# Sequence variants of a minibinder against an actinomycete sensory transduction regulator

The target is a sensory transduction regulator from Actinomycetes.

Target sequence: MNAGKGGEEFRRVDQVISSTLEAAGLAYDRRGEGVYFVTLPGVKKLQTNCWLIVREHSLAVEAFVCRRPDEAHEDVYRFLLRRNAKLYGVHYTIDSVGDIYLVGRFGLDTVTESEVDKVLGQILEAADGDFNTLLELGFATSIRKEWDWRVSRGESLANLKAFEHLVRPESPHSPGSLTAD

Starting binder sequence: MESVIEKLLKKAKERGISPKEAAIVASGFPEKDKEILLALLYPDASDEEIEEKLEELKEEIKEIREEMEEEAEEGDGSEPFSDLFPDLLQMYFR

A model of the two together, with the target as the first chain:
């Protein structure tokens, strides 16, 4: 059986990932050798799906965050760039259609249970923690329409409460209301 | 009156589609993510069976969307499927 040095590192990293996920009690699905789909539970963004893919020389990590923003693209991308400076091991990027992802690549020799745990923690902290900010910036118009629709129908606003400031300031003090006297 | 999300789930239930199935299919998740999430609901299904199931569900959700859009045309301009709708599903099922 030929299990060259590359094969040995591949199997080690595969085992490191499975051990880390089991120890953390994270829900995951092993799709094949070195291919993991992990579901990370959040508070604001309830579910972030993270792929961990062991390749010949690297571990690739990829997590979908949200679809392409509708508006305010400059503000969104500026936010992502500033966040990237503070993230451990991963960074925000967009794909060919503008959807927002967190991605990372790591040399196999650097992969330990501690590193996998740190990277997953960073993915969750960013995707969950930045979710409302991304929605506020890139989807403000849709949030206001959804809010107004729910109000007109008497629907619960519970999961939109974080966006109340998008509706209130626009209503009473919109254009040209600075004349006092 | 019902939110767009609640109406979708109700129409899906009438067709035998669970809330989790509907949320997966209507989500903004990439196709490969939806396949895995659906497979987790059907642990004994083959990959081929999951792909077939996903296509069936997509067609059913498409039909539901068309019904809801026809109903909206009779209303005062409500928008049953804004571009934010998939992300709101993540917030709604809390």
């Amino acid at each position: 059986m030929n299990a060259g040095k590359g094969g040995e590192e591949f199997r080690r990293v595969d085992q490191v990932i499975s051990s880390t996920l089991e120890a953390a009690g994270l829900a995951y699905d092993r799709r094949g050798e070195g291919v993991y789909f992990v579901t990370l539970p959040g508070v604001k963004k309830l579910q972030t799906n993270c792929w961990l893919i062991v390749r010949e020389h690297s571990l690739a990590v990829e997590a979908f965050v949200c679809r392409r923003p509708d508006e305010a693209h400059e503000d969104v991308y500026r936010f992502l760039l500033r966040r990237n400076a503070k993230l451990y091991g991963v960074h925000y990027t967009i794909d060919s259609v503008g959807d927002i992802y967190l991605v990372g690549r790591f040399g196999l020799d650097t992969v330990t249970e501690s590193e996998v745990d740190k990277v997953l923690g960073q993915i969750l902290e960013a995707a969950d923690g930045d979710f409302n900010t991304l929605l506020e910036l890139g989807f403000a118009t849709s949030i206001r329409k959804e809010w107004d629709w729910r109000v007109s129908r008497g629907e619960s606003l519970a999961n939109l409460k974080a966006f109340e400031h998008l509706v209130r300031p626009e209503s009473p003090h919109s254009p040209g209301s600075l004349t006092a006297d | 009156m019902e939110s767009v999300i609640e109406k979708l789930l109700k129409k899906a239930k009438e067709r035998g589609i669970s809330p989790k199935e509907a949320a997966i299919v209507a989500s903004g998740f990439p196709e490969k993510d939806k396949e895995i999430l659906l497979a987790l609901l059907y642990p004994d299904a083959s990959d081929e069976e999951i792909e077939e199931k996903l296509e069936e569900l997509k067609e059913e959700i498409k039909e539901i969307r068309e019904e809801m859009e026809e109903e909206a045309e009779e209303g005062d301009g409500s928008e049953p499927f804004s571009d934010l709708f998939p992300d709101l599903l993540q917030m709604y099922f809390r």

Every structure and outcome here is a computational prediction, untested in the lab.

## 1. M1L + P30I

The M1L + P30I mutant ranks far lower than the starting sequence, which remains the parent. Both binder positions lie in loops, with M1 resting against target R153 and P30 against target F64. The mutant cannot be placed reliably on the target. Losing proline's backbone constraint may matter, but the two effects cannot be separated.

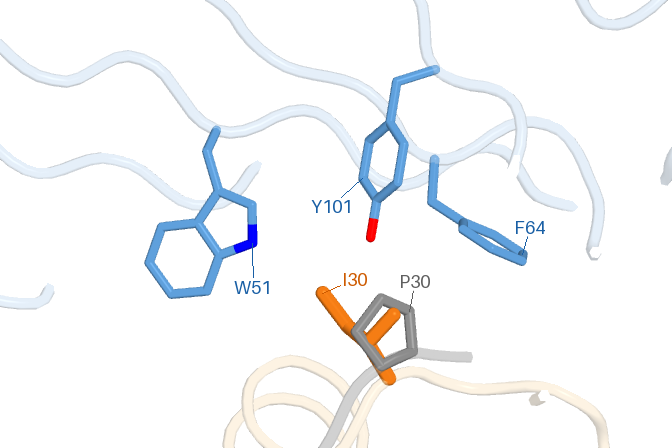
P30I overlaid on the parent pose near target W51, F64 and Y101, with the old side chain gray, the new one orange and target residues blue. In every panel, a dashed line is a polar contact in that particular model; the text goes by what most predictions agree on, which may be fewer bonds.

## 2. E2Y

E2Y is strongly disfavored by the calculation. This loop glutamate only grazes target W149, R153 and E155, yet with tyrosine the model finds no convincing binding mode. The mutation trades a negative charge for aromatic bulk, but such faint contacts do not explain so large a drop.

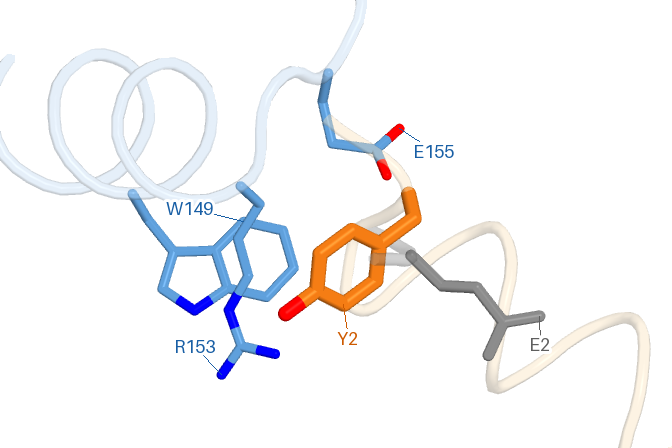
E2Y overlaid on the parent pose, with target W149, R153 and E155.

## 3. K32M

With K32M, the binder comes out far behind in the prediction. K32, in binder helix 3, lies against target W51 and forms a salt bridge with target E62. Methionine keeps a long, flexible chain but cannot pair with a carboxylate, so the charge probably matters. The mutant's placement is too uncertain to confirm this.

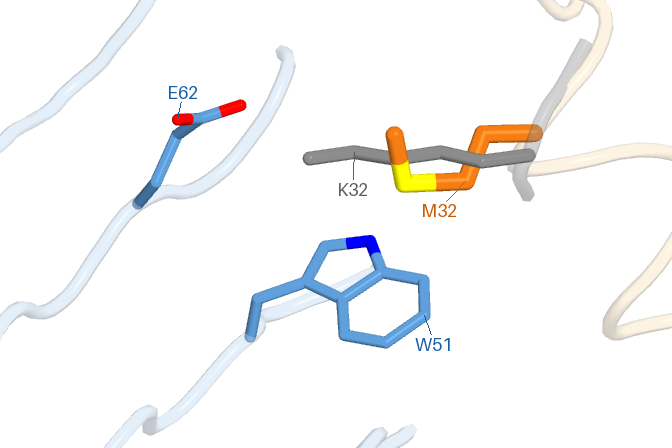
K32M superimposed on the parent pose beside target W51 and E62.

## 4. E2W + P30A

E2W + P30A ranks much worse than the parent sequence. It puts another aromatic residue at the edge of the interface and removes the proline ring that meets target F64, and no reliable complex results. Each mutation resembles one in an earlier disfavored mutant, so either could be responsible.

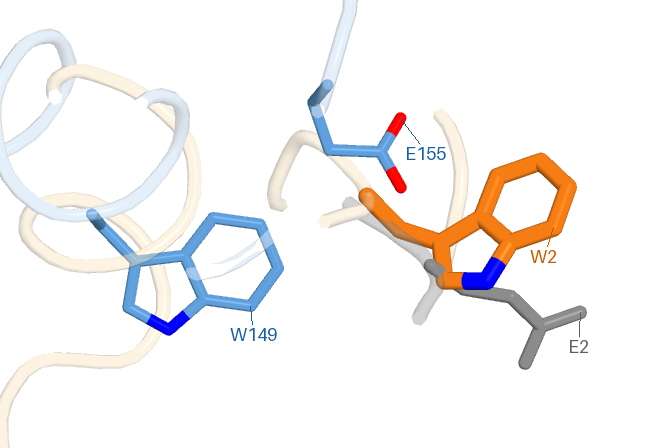
E2W overlaid on the parent pose, with target W149 and E155.

## 5. D76G + R94F

D76G + R94F ranks higher and becomes the parent sequence. Binder loop position 76 has no persistent target contact as either residue. At the C-terminus, R94 leans on target L46, whereas F94 lies against target Q47. Binder Q90 gains a main-chain hydrogen bond with the backbone of target L46, while binder I36 loses contact with target D29.

Removing a positive charge may suit a target loop that carries K44 and K45, and glycine may let the binder's own loop relax. Neither mutation is tested alone, so the gain belongs to the pair.

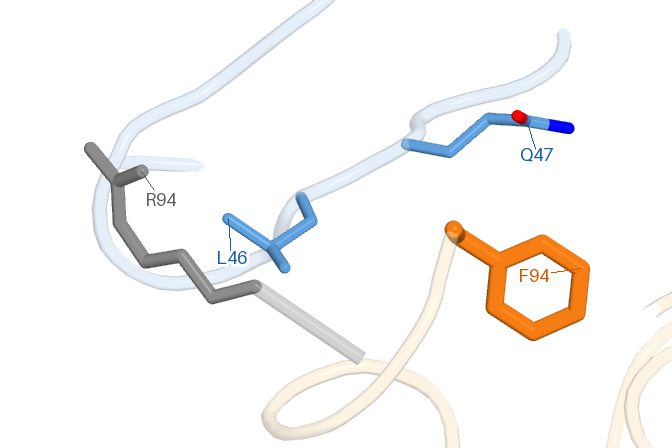
R94F with target L46 and Q47, the previous binder overlaid on the new pose.

## 6. F29Y + P30N

By the model, F29Y + P30N is much less likely to bind. In the parent sequence, loop residue F29 nestles against target Q47, N49 and F64, and P30 also touches that F64 ring. The mutant has no dependable pose. Both mutations add polar groups, which may be costly to bury against an aromatic surface.

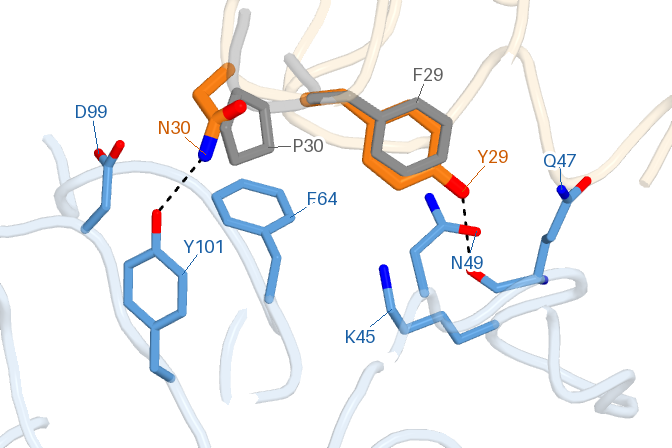
F29Y and P30N with target K45, Q47, N49, F64, D99 and Y101.

## 7. I36G

I36G comes out ahead in the prediction and is carried forward with D76G + R94F. In helix 3, I36 contacts target R31, F37 and W51, while glycine only brushes F37. However, binder L40, one turn along, now reaches target Y28 and F37.

Glycine usually costs helix stability, so a plausible reading is that the branched isoleucine holds the helix off the target's strands, and that removing it allows a closer fit.

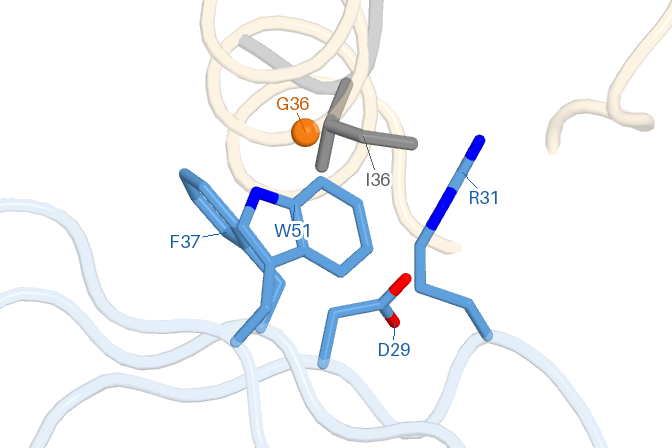
I36G with target D29, R31, F37 and W51.

## 8. D33Y

The calculation disfavors D33Y. Binder D33, in helix 3, sits against target F37 and N49 and hydrogen-bonds to target N49 and W51. Tyrosine spreads across target F37, N49, W51, F64 and Y101, bonding instead to the target's E62 side chain and E62 and F64 backbone.

Meanwhile, binder F29 loses target N49, and binder S78 and E79 lose their hydrogen bonds to target W149. The wider footprint apparently does not repay the loss of the original polar network.

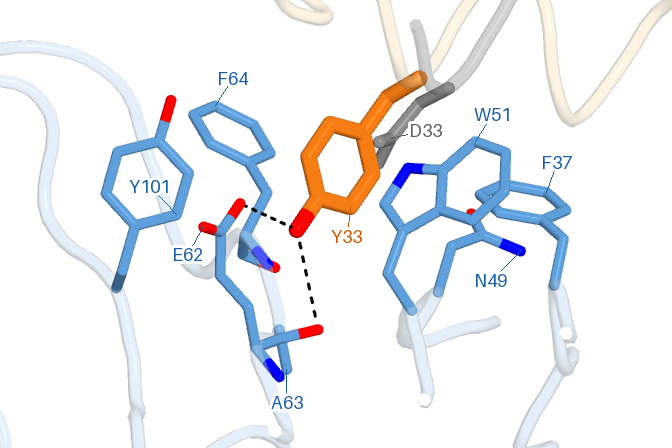
D33Y among target F37, N49, W51, E62, A63, F64 and Y101.

## 9. M1E

M1E ranks about level with the parent sequence and is not kept. Methionine's contact with target R153 disappears, and glutamate finds no lasting partner despite its complementary charge. Binder F29 also slips away from target N49. The first side chain seems to contribute little, which casts suspicion on P30I in mutant 1.

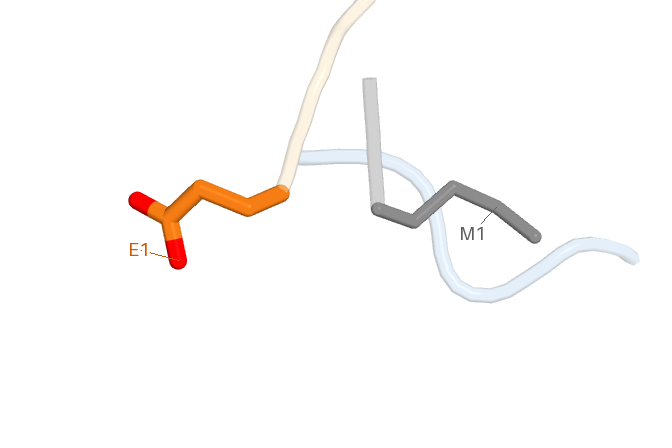
M1E, with the previous binder overlaid on the new pose and no target residue near enough to draw.

## 10. A39G

A39G is neither favored nor disfavored, so alanine stays. Either residue at this helix 3 position only skims target D29 and R31. Elsewhere, the binder's V4 backbone gains a hydrogen bond to target E155, and binder L84 meets target E146. Binder K32, D33 and S78 lose contacts with target W51, F37 and W149, respectively. Unlike I36, alanine probably presents no obstruction for glycine to relieve.

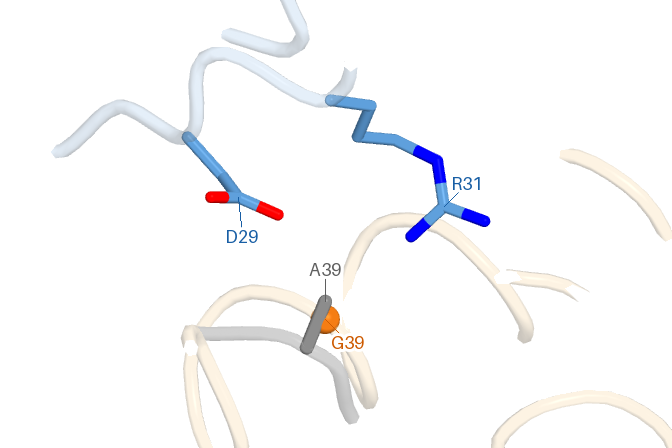
A39G beside target D29 and R31.

## 11. D33V

D33V ranks far below the parent sequence. Valine touches target N49 and F64, but its side chain cannot replace aspartate's hydrogen bonds to target N49 and W51. As with tyrosine, binder F29 loses target N49, and binder S78 and E79 release target W149. This site appears to need a well-placed hydrogen bond acceptor, and valine's β-branching may also strain the helix.

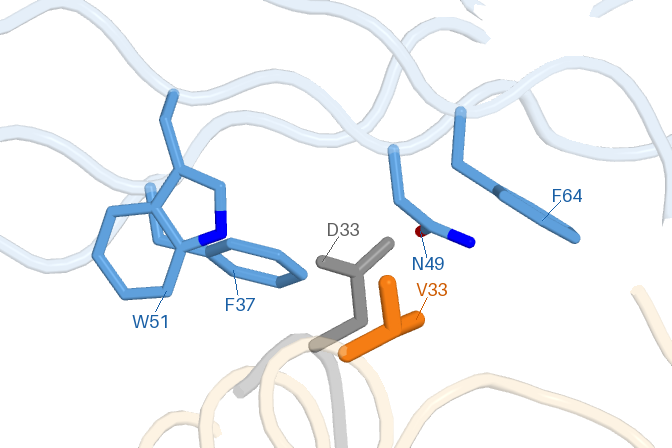
D33V with target F37, N49, W51 and F64.

## 12. D33Q + M91A

The prediction puts D33Q + M91A behind the parent sequence. Glutamine keeps the hydrogen bond to target N49 but loses the one to target W51. In helix 5, M91 rests on target F131, whereas alanine makes only glancing contact with target L46.

New backbone hydrogen bonds join binder A45 to target R31 and binder F94 to target Q47, but binder F29, S78 and D83 lose target N49, W149 and R67, respectively. Glutamine may be too long for its site, or alanine too short for its own.

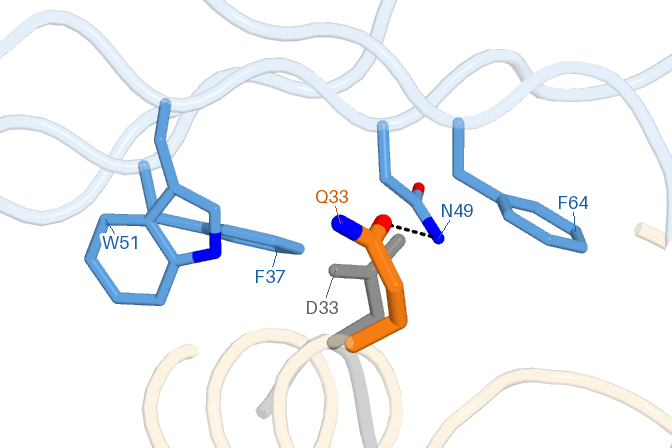
D33Q with target F37, N49, W51 and F64.

## 13. S3F + P80W

S3F + P80W ranks about the same, leaving the parent sequence unchanged. Binder F3 lies against target E155, which serine hardly reaches. Binder P80 grazes target W149, but tryptophan makes no stable contact, and the neighboring E79 backbone loses its hydrogen bond to W149. Added bulk in these two loops brings no evident net benefit.

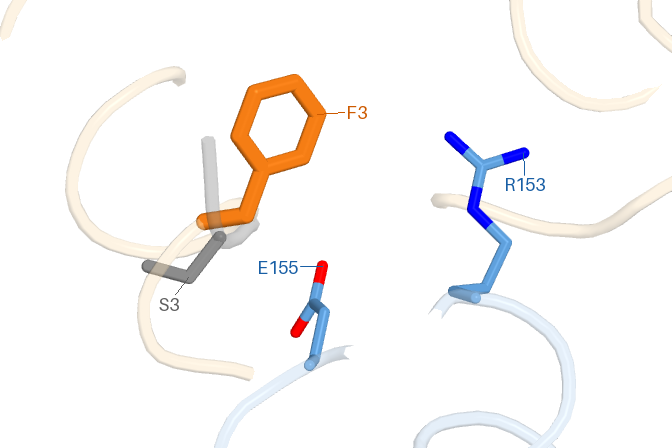
S3F near target R153 and E155.

## 14. S3Q + L88V

S3Q + L88V comes out roughly even and is not carried forward. Binder Q3 contacts target E155 and bonds to it through the backbone, while valine in helix 5 retains leucine's contact with target E146. Binder D83 exchanges a backbone hydrogen bond to target R67 for a salt bridge with target K145. Binder S78 loses target W149, and binder L84 loses target F139. These gains and losses may simply cancel.

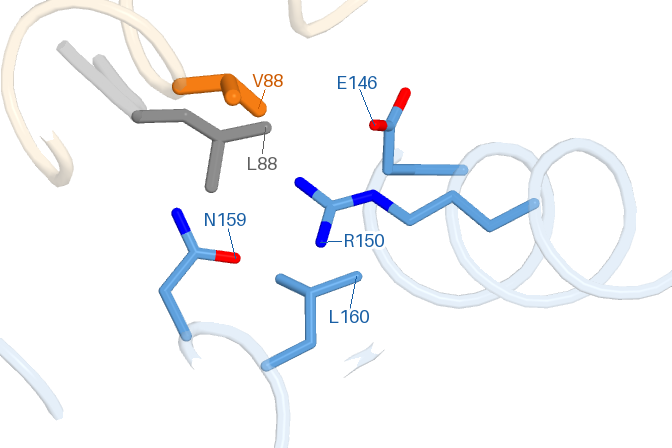
L88V with target E146, R150, N159 and L160.

## 15. P30H + G36V

P30H + G36V ranks far worse than the parent sequence. Histidine still meets target F64, and valine restores the contacts that isoleucine makes with target R31, F37 and W51. However, binder L40 loses target Y28, and binder F29 loses target N49 and F64. This fits the idea that a branched residue at 36 props the helix away, although replacing proline could also account for the drop.

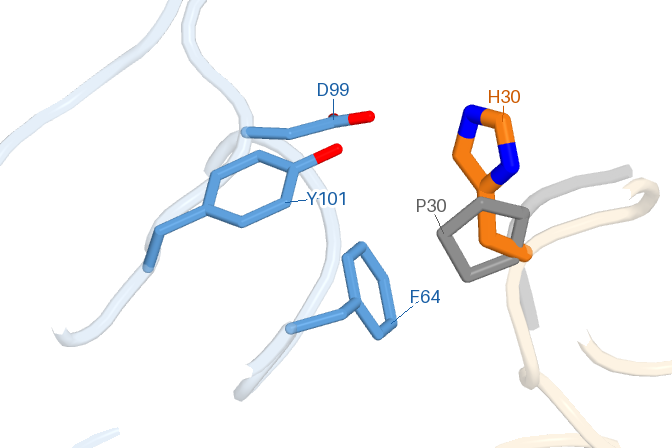
P30H with target F64, D99 and Y101.

## What the predictions favor

The best design overall carries I36G + D76G + R94F. It ranks far higher than the starting sequence, and its interface is predicted with confidence.

Final binder sequence: MESVIEKLLKKAKERGISPKEAAIVASGFPEKDKEGLLALLYPDASDEEIEEKLEELKEEIKEIREEMEEEAEEGGGSEPFSDLFPDLLQMYFF

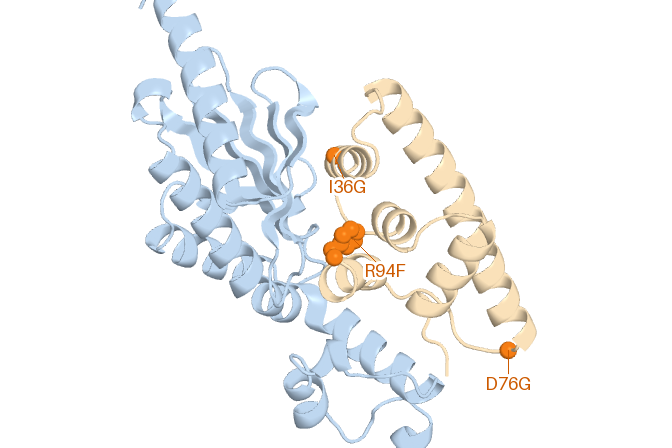
The final complex, with the target pale blue, the binder pale orange and side chains that differ from the start as orange spheres.

Against the target's strands, the predictions favor a closely fitting helix 3: aspartate at binder position 33 to bond with target N49 and W51, lysine at 32 beside target W51, and glycine at 36, with leucines at 37 and 40 covering target F37. In the preceding loop, binder F29 and P30 supply nonpolar rings for target F64.

On the target's helices, binder L84, L88 and M91 provide hydrophobic side chains in the model. Binder Q90 pairs with the backbone of target L46, and binder F94 meets target Q47, though F94 is shown to help only together with G76. Binder positions 1, 3, 39, 80 and 88 appear to tolerate some change.

The predictions argue against an aromatic residue at binder position 2, removing the charge at 32, tyrosine or valine at 33, and branched bulk at 36. They also favor leaving P30 alone, since every mutant replacing it ranks far lower, although each carries a second mutation.